# Nanobody variants against a Uma2 family endonuclease

The target is a Uma2 family endonuclease from Cyanobacteriota.

Target sequence: MSWADYQQLAASRGDRSTPRFKYADGYLSLKMPTFEHGQLDAIVADLLVAILNQQLRDYVRTTPVTLQIPEQAGIEPDHCFWLNDWAAVSGKSRIDLATDPPPDIAVEVDVTNFTNIGDYERFKVPEIWLIRGDGLTIFGLTFGGYAQTESSQFFPDIAIPKLYQQVMAAVAEGASPPRAIRSIL

Starting nanobody, numbered sequentially rather than by an antibody scheme: EVQLVESGGGLVQPGGSLRLSCAASGFTFSSYVMYWVRQAPGKGLEWVSEIGSVDGIAKYPDSVKGRFTISRDNAKNTLYLQMNSLRPEDTAVYYCAKLDKLSGRGIDWYRGQGTLVTVSS

All structures and outcomes here are computed predictions, not measurements, and real binding may differ.

## 1. S103D

S103, in the binder's CDR3 loop, rests against target P126. Briefly, what does S103D do to binding?

It is predicted to impair it, so the starting design remains the incumbent, the best design so far. The mutant has no reliable placement on the target. A charged side chain may be a poor neighbor for the nonpolar proline ring.

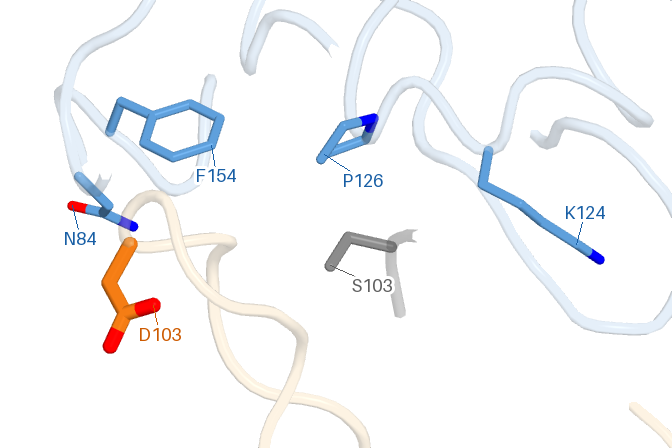
S103D with target K124, P126 and F154, showing the old side chain in gray, the new one in orange and target residues in blue. Throughout, dashed lines are the polar contacts of just the one model drawn; a bond that most other predictions lack is treated as absent in the text.

## 2. K59E

Binder K59, in CDR2, hydrogen-bonds to the backbone of target G144 and Y146 and lies against G144. Does K59E compromise binding relative to the incumbent?

Yes, it compromises predicted binding, and the swap is dropped. The new contacts are uncertain. Lysine can donate hydrogen bonds to backbone carbonyls, whereas a charged glutamate cannot, which probably accounts for the loss.

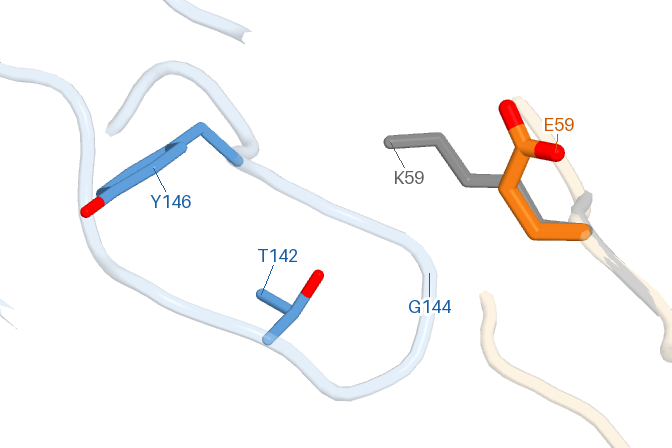
K59E with target T142, G144 and Y146.

## 3. L102P

In CDR3, binder L102 leans on target L141, T142 and F143. Suppose L102P is introduced. What happens to binding?

It is expected to weaken, and leucine stays. No dependable bound arrangement emerges. Proline folds back onto its own backbone, so it likely lacks the reach to cover this patch, and it may also bend the loop.

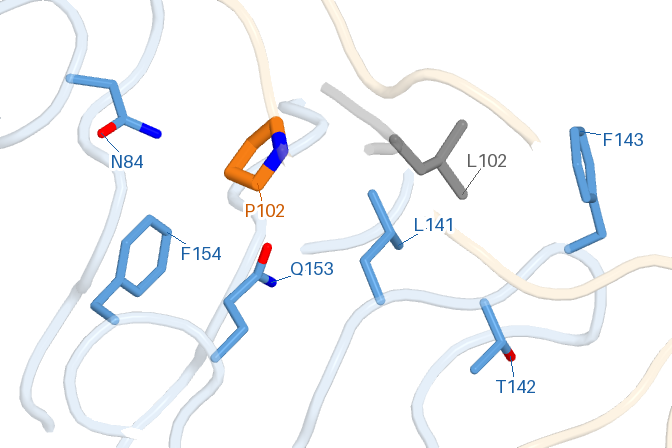
L102P with target L141, T142 and F143.

## 4. R105L

Binder R105, also in CDR3, forms a salt bridge with target D85 and touches target P101. Up, down or flat: where does R105L take binding?

Down, in the prediction, and the incumbent stands. Where this mutant would sit is unclear. Leucine has neither arginine's length nor its guanidinium group, so the link to D85 is presumably lost.

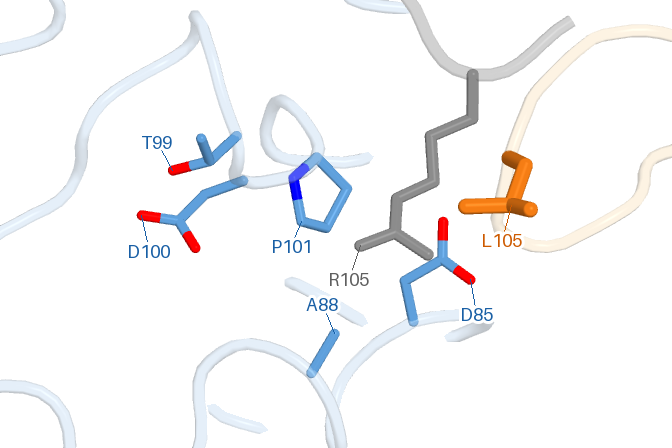
R105L with target D85, D100 and P101.

## 5. S103K

This mutant replaces the binder serine beside target P126 with a long, positive side chain. In short, how does S103K affect binding?

It impairs modelled binding, so serine is kept. The lysine's contacts cannot be assigned with confidence. Since both charges fare worse, the position may prefer something small and neutral.

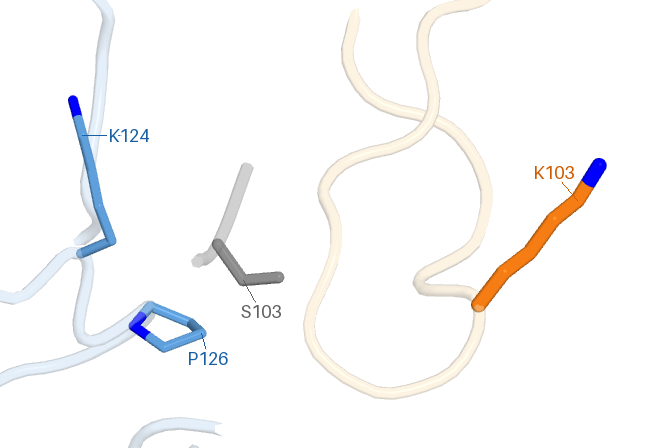
S103K with target K124 and P126.

## 6. L102G

L102G removes the binder side chain that covers target L141, T142 and F143. Is binding compromised compared with the incumbent?

Yes, by prediction it is, and the swap is set aside. The mutant finds no convincing fit. Together with the proline result, this suggests that the position needs a substantial side chain projecting toward the target.

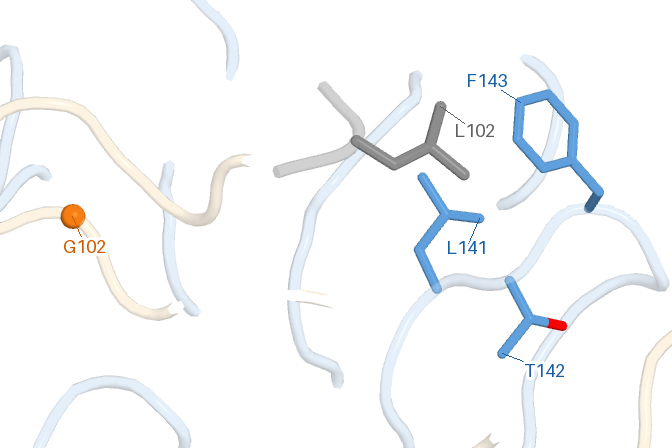
L102G with target L141, T142 and F143.

## 7. K59N

Binder K59 reaches the target backbone at G144 and Y146. Suppose K59N puts a neutral amide there. What becomes of binding?

It is predicted to weaken, leaving the incumbent in place. The modelled complex is too uncertain to show new contacts. Asparagine can donate hydrogen bonds, but it may be too short to span the gap that lysine crosses.

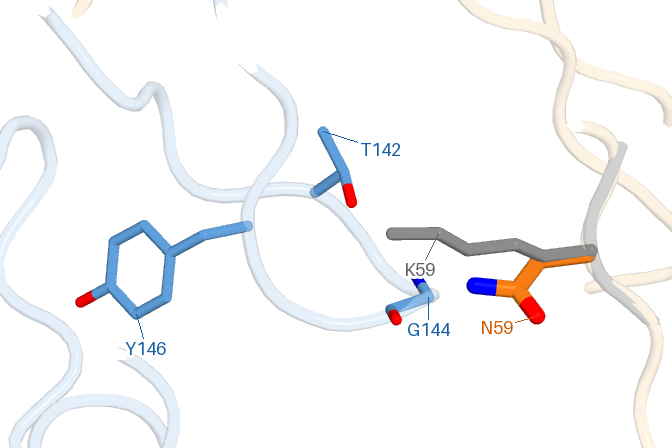
K59N with target T142, G144 and Y146.

## 8. E50I

In CDR2, binder E50 presses against target T142 and hydrogen-bonds both to it and to the backbone of F143 and G144. Is binding up, down or flat with E50I?

Down, as computed, so glutamate stays. The mutant cannot be docked with any certainty. Isoleucine's side chain accepts no hydrogen bonds, which probably leaves the polar groups of this target loop without a partner.

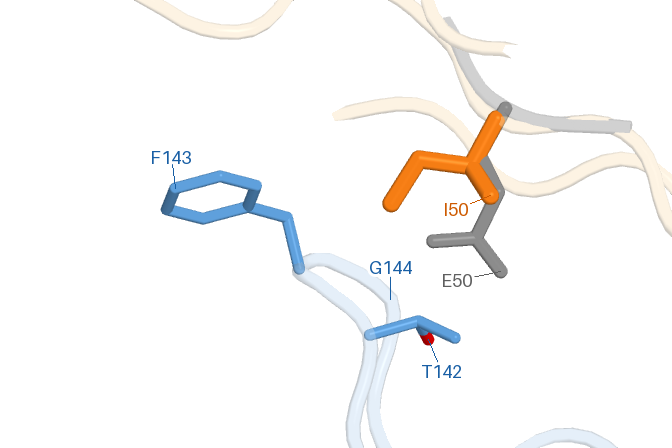
E50I with target T142, F143 and G144.

## 9. K59L

This swap puts a hydrocarbon in place of the binder lysine that bonds to the backbone of target G144 and Y146. Briefly, what does K59L mean for binding?

Predicted binding suffers, and lysine is retained. No trustworthy contacts emerge. Leucine keeps some of lysine's nonpolar character, so the result suggests that the amine at the end of a long chain is what matters.

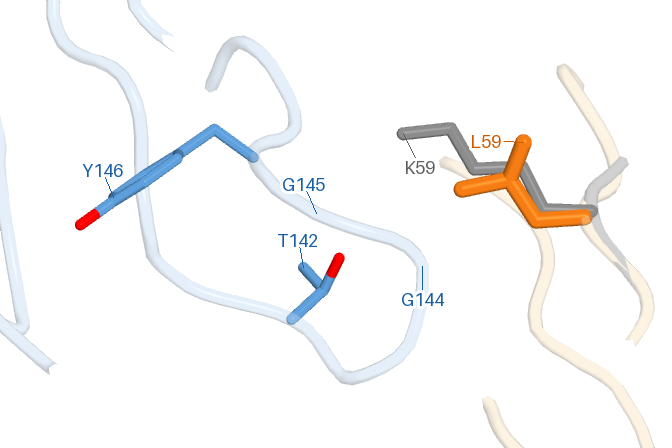
K59L with target G144, G145 and Y146.

## 10. R105K

Binder R105 pairs with target D85 and lies against target P101, and lysine preserves its positive charge. Does R105K compromise binding relative to the incumbent?

Yes, it is expected to, and arginine stays. The mutant's position on the target is unresolved. Charge alone seems insufficient: both leucine and lysine lack the flat guanidinium group, whose reach and hydrogen-bonding geometry may matter in this design.

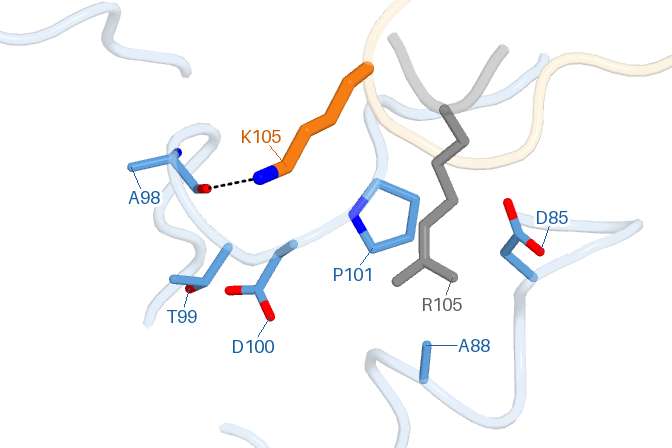
R105K with target D85, D100 and P101.

## 11. L102Y

Binder L102 contacts target L141, T142 and F143. Suppose L102Y brings in an aromatic ring. What happens to binding?

It is predicted to improve, and this mutant becomes the incumbent. Y102 keeps the contact with target L141 and trades T142 and F143 for P126, while binder R105 stops packing against target P101. The broad ring probably covers the nonpolar surface of P126 and L141, which neither proline nor glycine could span.

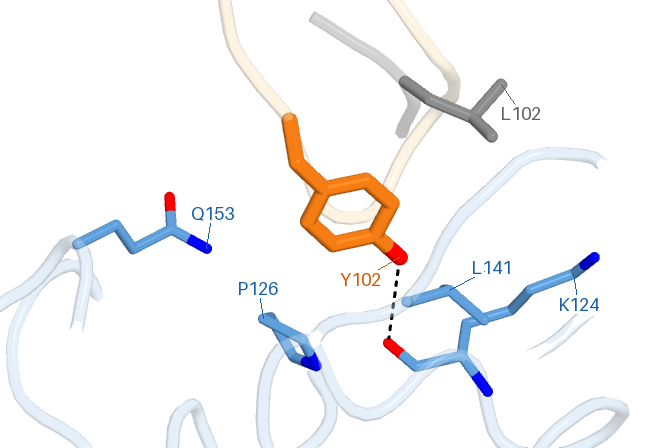
L102Y with target K124, P126, L141 and Q153.

## 12. K59Y

In the incumbent, which now carries L102Y, binder K59 still touches target G144 and bonds to the backbone of G144 and Y146. Does K59Y send binding up, down or flat?

Far down, in the prediction, and the swap is discarded. No credible bound structure results. Acidic, amide, aliphatic and aromatic replacements all lose here, suggesting that lysine's slender chain and charged tip suit this stretch of backbone.

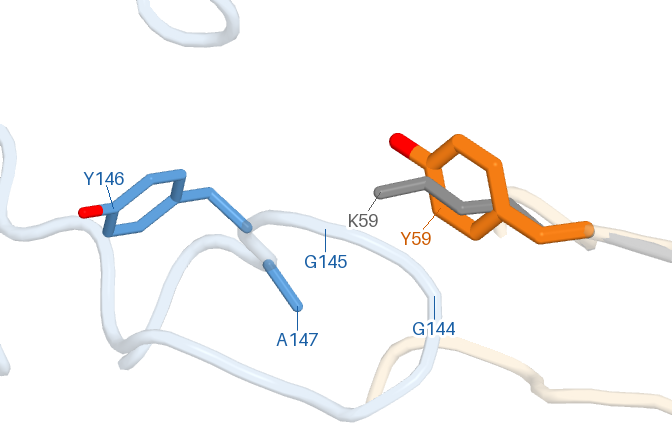
K59Y with target G144, G145, Y146 and A147.

## 13. S31L

Binder S31, in CDR1, only grazes target E150. In brief, what is the effect of S31L on binding?

It severely impairs predicted binding, so serine remains. The leucine cannot be placed reliably, and so faint an original contact does not explain so large a loss. A bulky nonpolar group may be unwelcome beside the target's carboxylate.

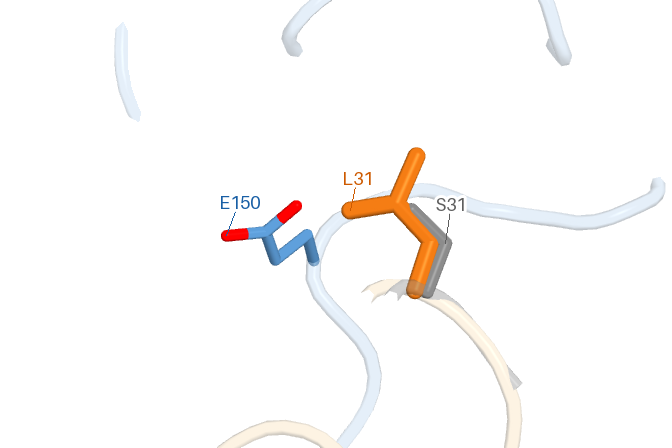
S31L with target E150.

## 14. G104D

In CDR3, binder G104 makes only glancing contact with target K124. Does G104D compromise binding compared with the incumbent?

Yes, heavily, according to the model, and glycine is kept. An acid near a lysine might seem attractive, but no well-defined complex supports such a pairing. The loop may need glycine's backbone freedom, or may have no room for a side chain; the contacts do not settle it.

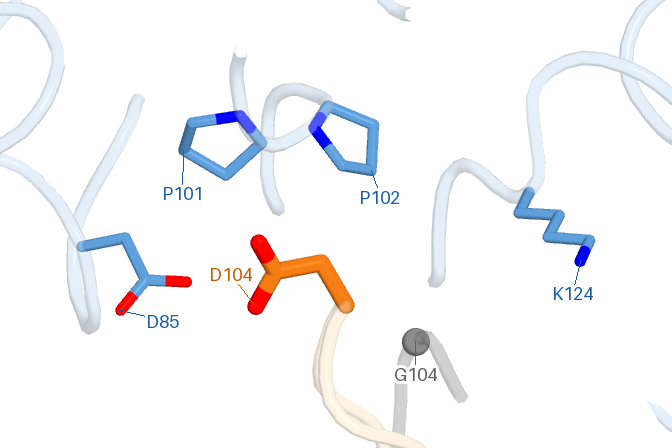
G104D with target D85, P101, P102 and K124.

## 15. E50Y

In the incumbent, binder E50 sits against target T142 and hydrogen-bonds to it and to the G144 backbone. Suppose E50Y is made. How does binding respond?

It is expected to weaken greatly, and the incumbent holds. The mutant's contacts remain undetermined. Tyrosine has a hydroxyl, but like isoleucine it probably cannot replace a compact carboxylate that accepts hydrogen bonds from neighboring groups on the loop.

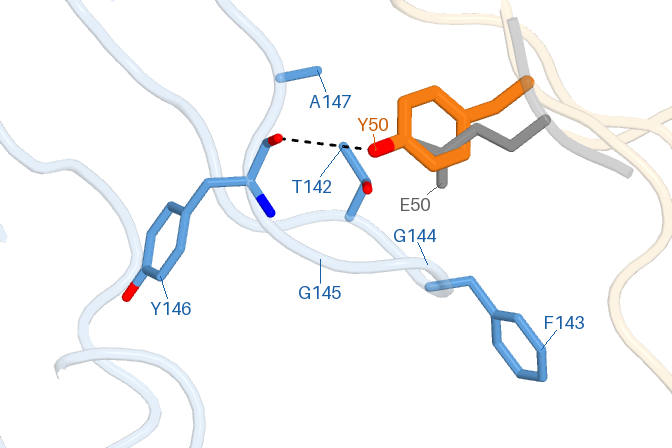
E50Y with target T142, F143, G144 and Y146.

## 16. V54T

Binder V54, in CDR2, lies along target Q148, T149 and E150. Up, down or flat: how does binding move with V54T?

Sharply down, as modelled, so valine stays. The prediction gives no clear binding arrangement. Threonine has nearly the same shape, with a hydroxyl in place of a methyl. Although these target residues are polar, valine likely touches their carbon atoms, where a hydroxyl would shed water for little return.

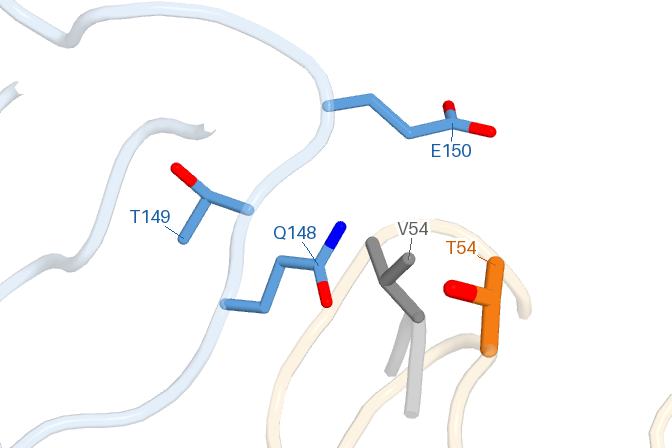
V54T with target Q148, T149 and E150.

## 17. S53G

Binder S53, in CDR2, just brushes target Q148. Briefly, what does S53G do to binding?

It improves predicted binding and joins L102Y in the incumbent. G53 itself makes no consistent target contact, but binder D55 now packs against target Q148, and binder V33 regains the packing on target T142 that it has in the starting design. The benefit is probably indirect, with glycine letting the loop settle closer to the target.

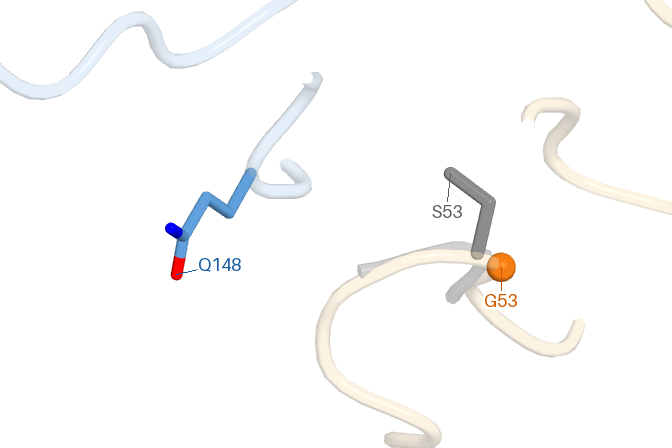
S53G with target Q148.

## 18. L99H

In CDR3, binder L99 scarcely reaches target L141 and T142. Does L99H compromise binding relative to the incumbent?

No, it is a large predicted improvement, and the swap is kept. H99 packs against target T142, as binder Y35 and I107 now also do, and binder K101 gains contact with target Q153. The flat, polar ring may fit beside threonine better than branched leucine does, allowing its neighbors to close in.

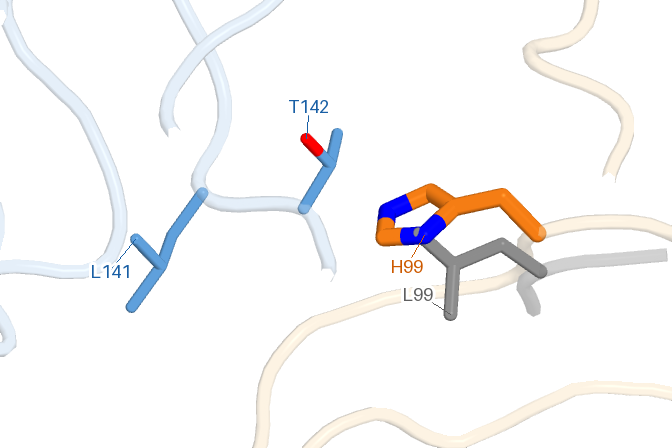
L99H with target L141 and T142.

## What this target wants from a binder

The best design of the series carries S53G, L99H and L102Y. It ranks far above the start in predicted binding, with a moderately confident interface.

Final sequence: EVQLVESGGGLVQPGGSLRLSCAASGFTFSSYVMYWVRQAPGKGLEWVSEIGGVDGIAKYPDSVKGRFTISRDNAKNTLYLQMNSLRPEDTAVYYCAKHDKYSGRGIDWYRGQGTLVTVSS

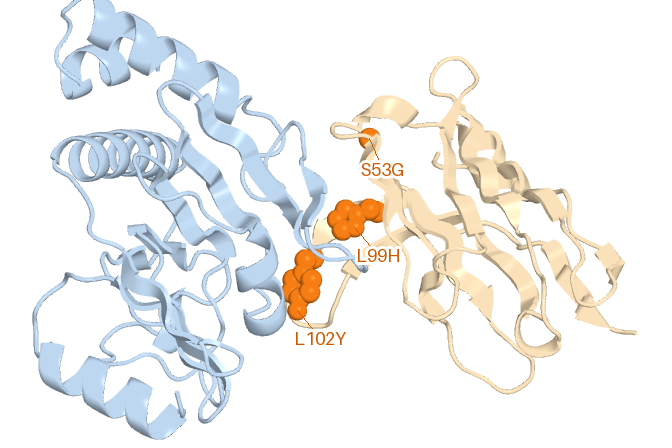
The whole final complex, with the target in pale blue, the binder in pale orange and the side chains that differ from the start as orange spheres.

The predictions favor a binder that surrounds the target loop at T142, F143 and G144. Binder Y35, W47, I107 and W109 gather around target F143, and V33 meets T142, although no swap tests these positions. Histidine is strongly preferred to leucine at binder position 99, beside T142. Hydrogen bonds come from a carboxylate at binder position 50, to target T142 and the G144 backbone, and from a lysine at 59, to the Y146 backbone.

Around that core, they favor tyrosine at binder position 102, which in the final design lies against target K124, P126 and L141. Along target Q148 to E150, they favor nonpolar valine at binder position 54, glycine at 53 and serine at 31, which ends up hydrogen-bonded to E150.

The predictions argue against replacing binder E50 or K59, putting proline or glycine at 102, adding charge at 103 or an acid at 104, making 54 polar, or placing a bulky hydrophobe at 31. Arginine is preferred at binder position 105 in the starting design, though its salt bridge is not among the final contacts.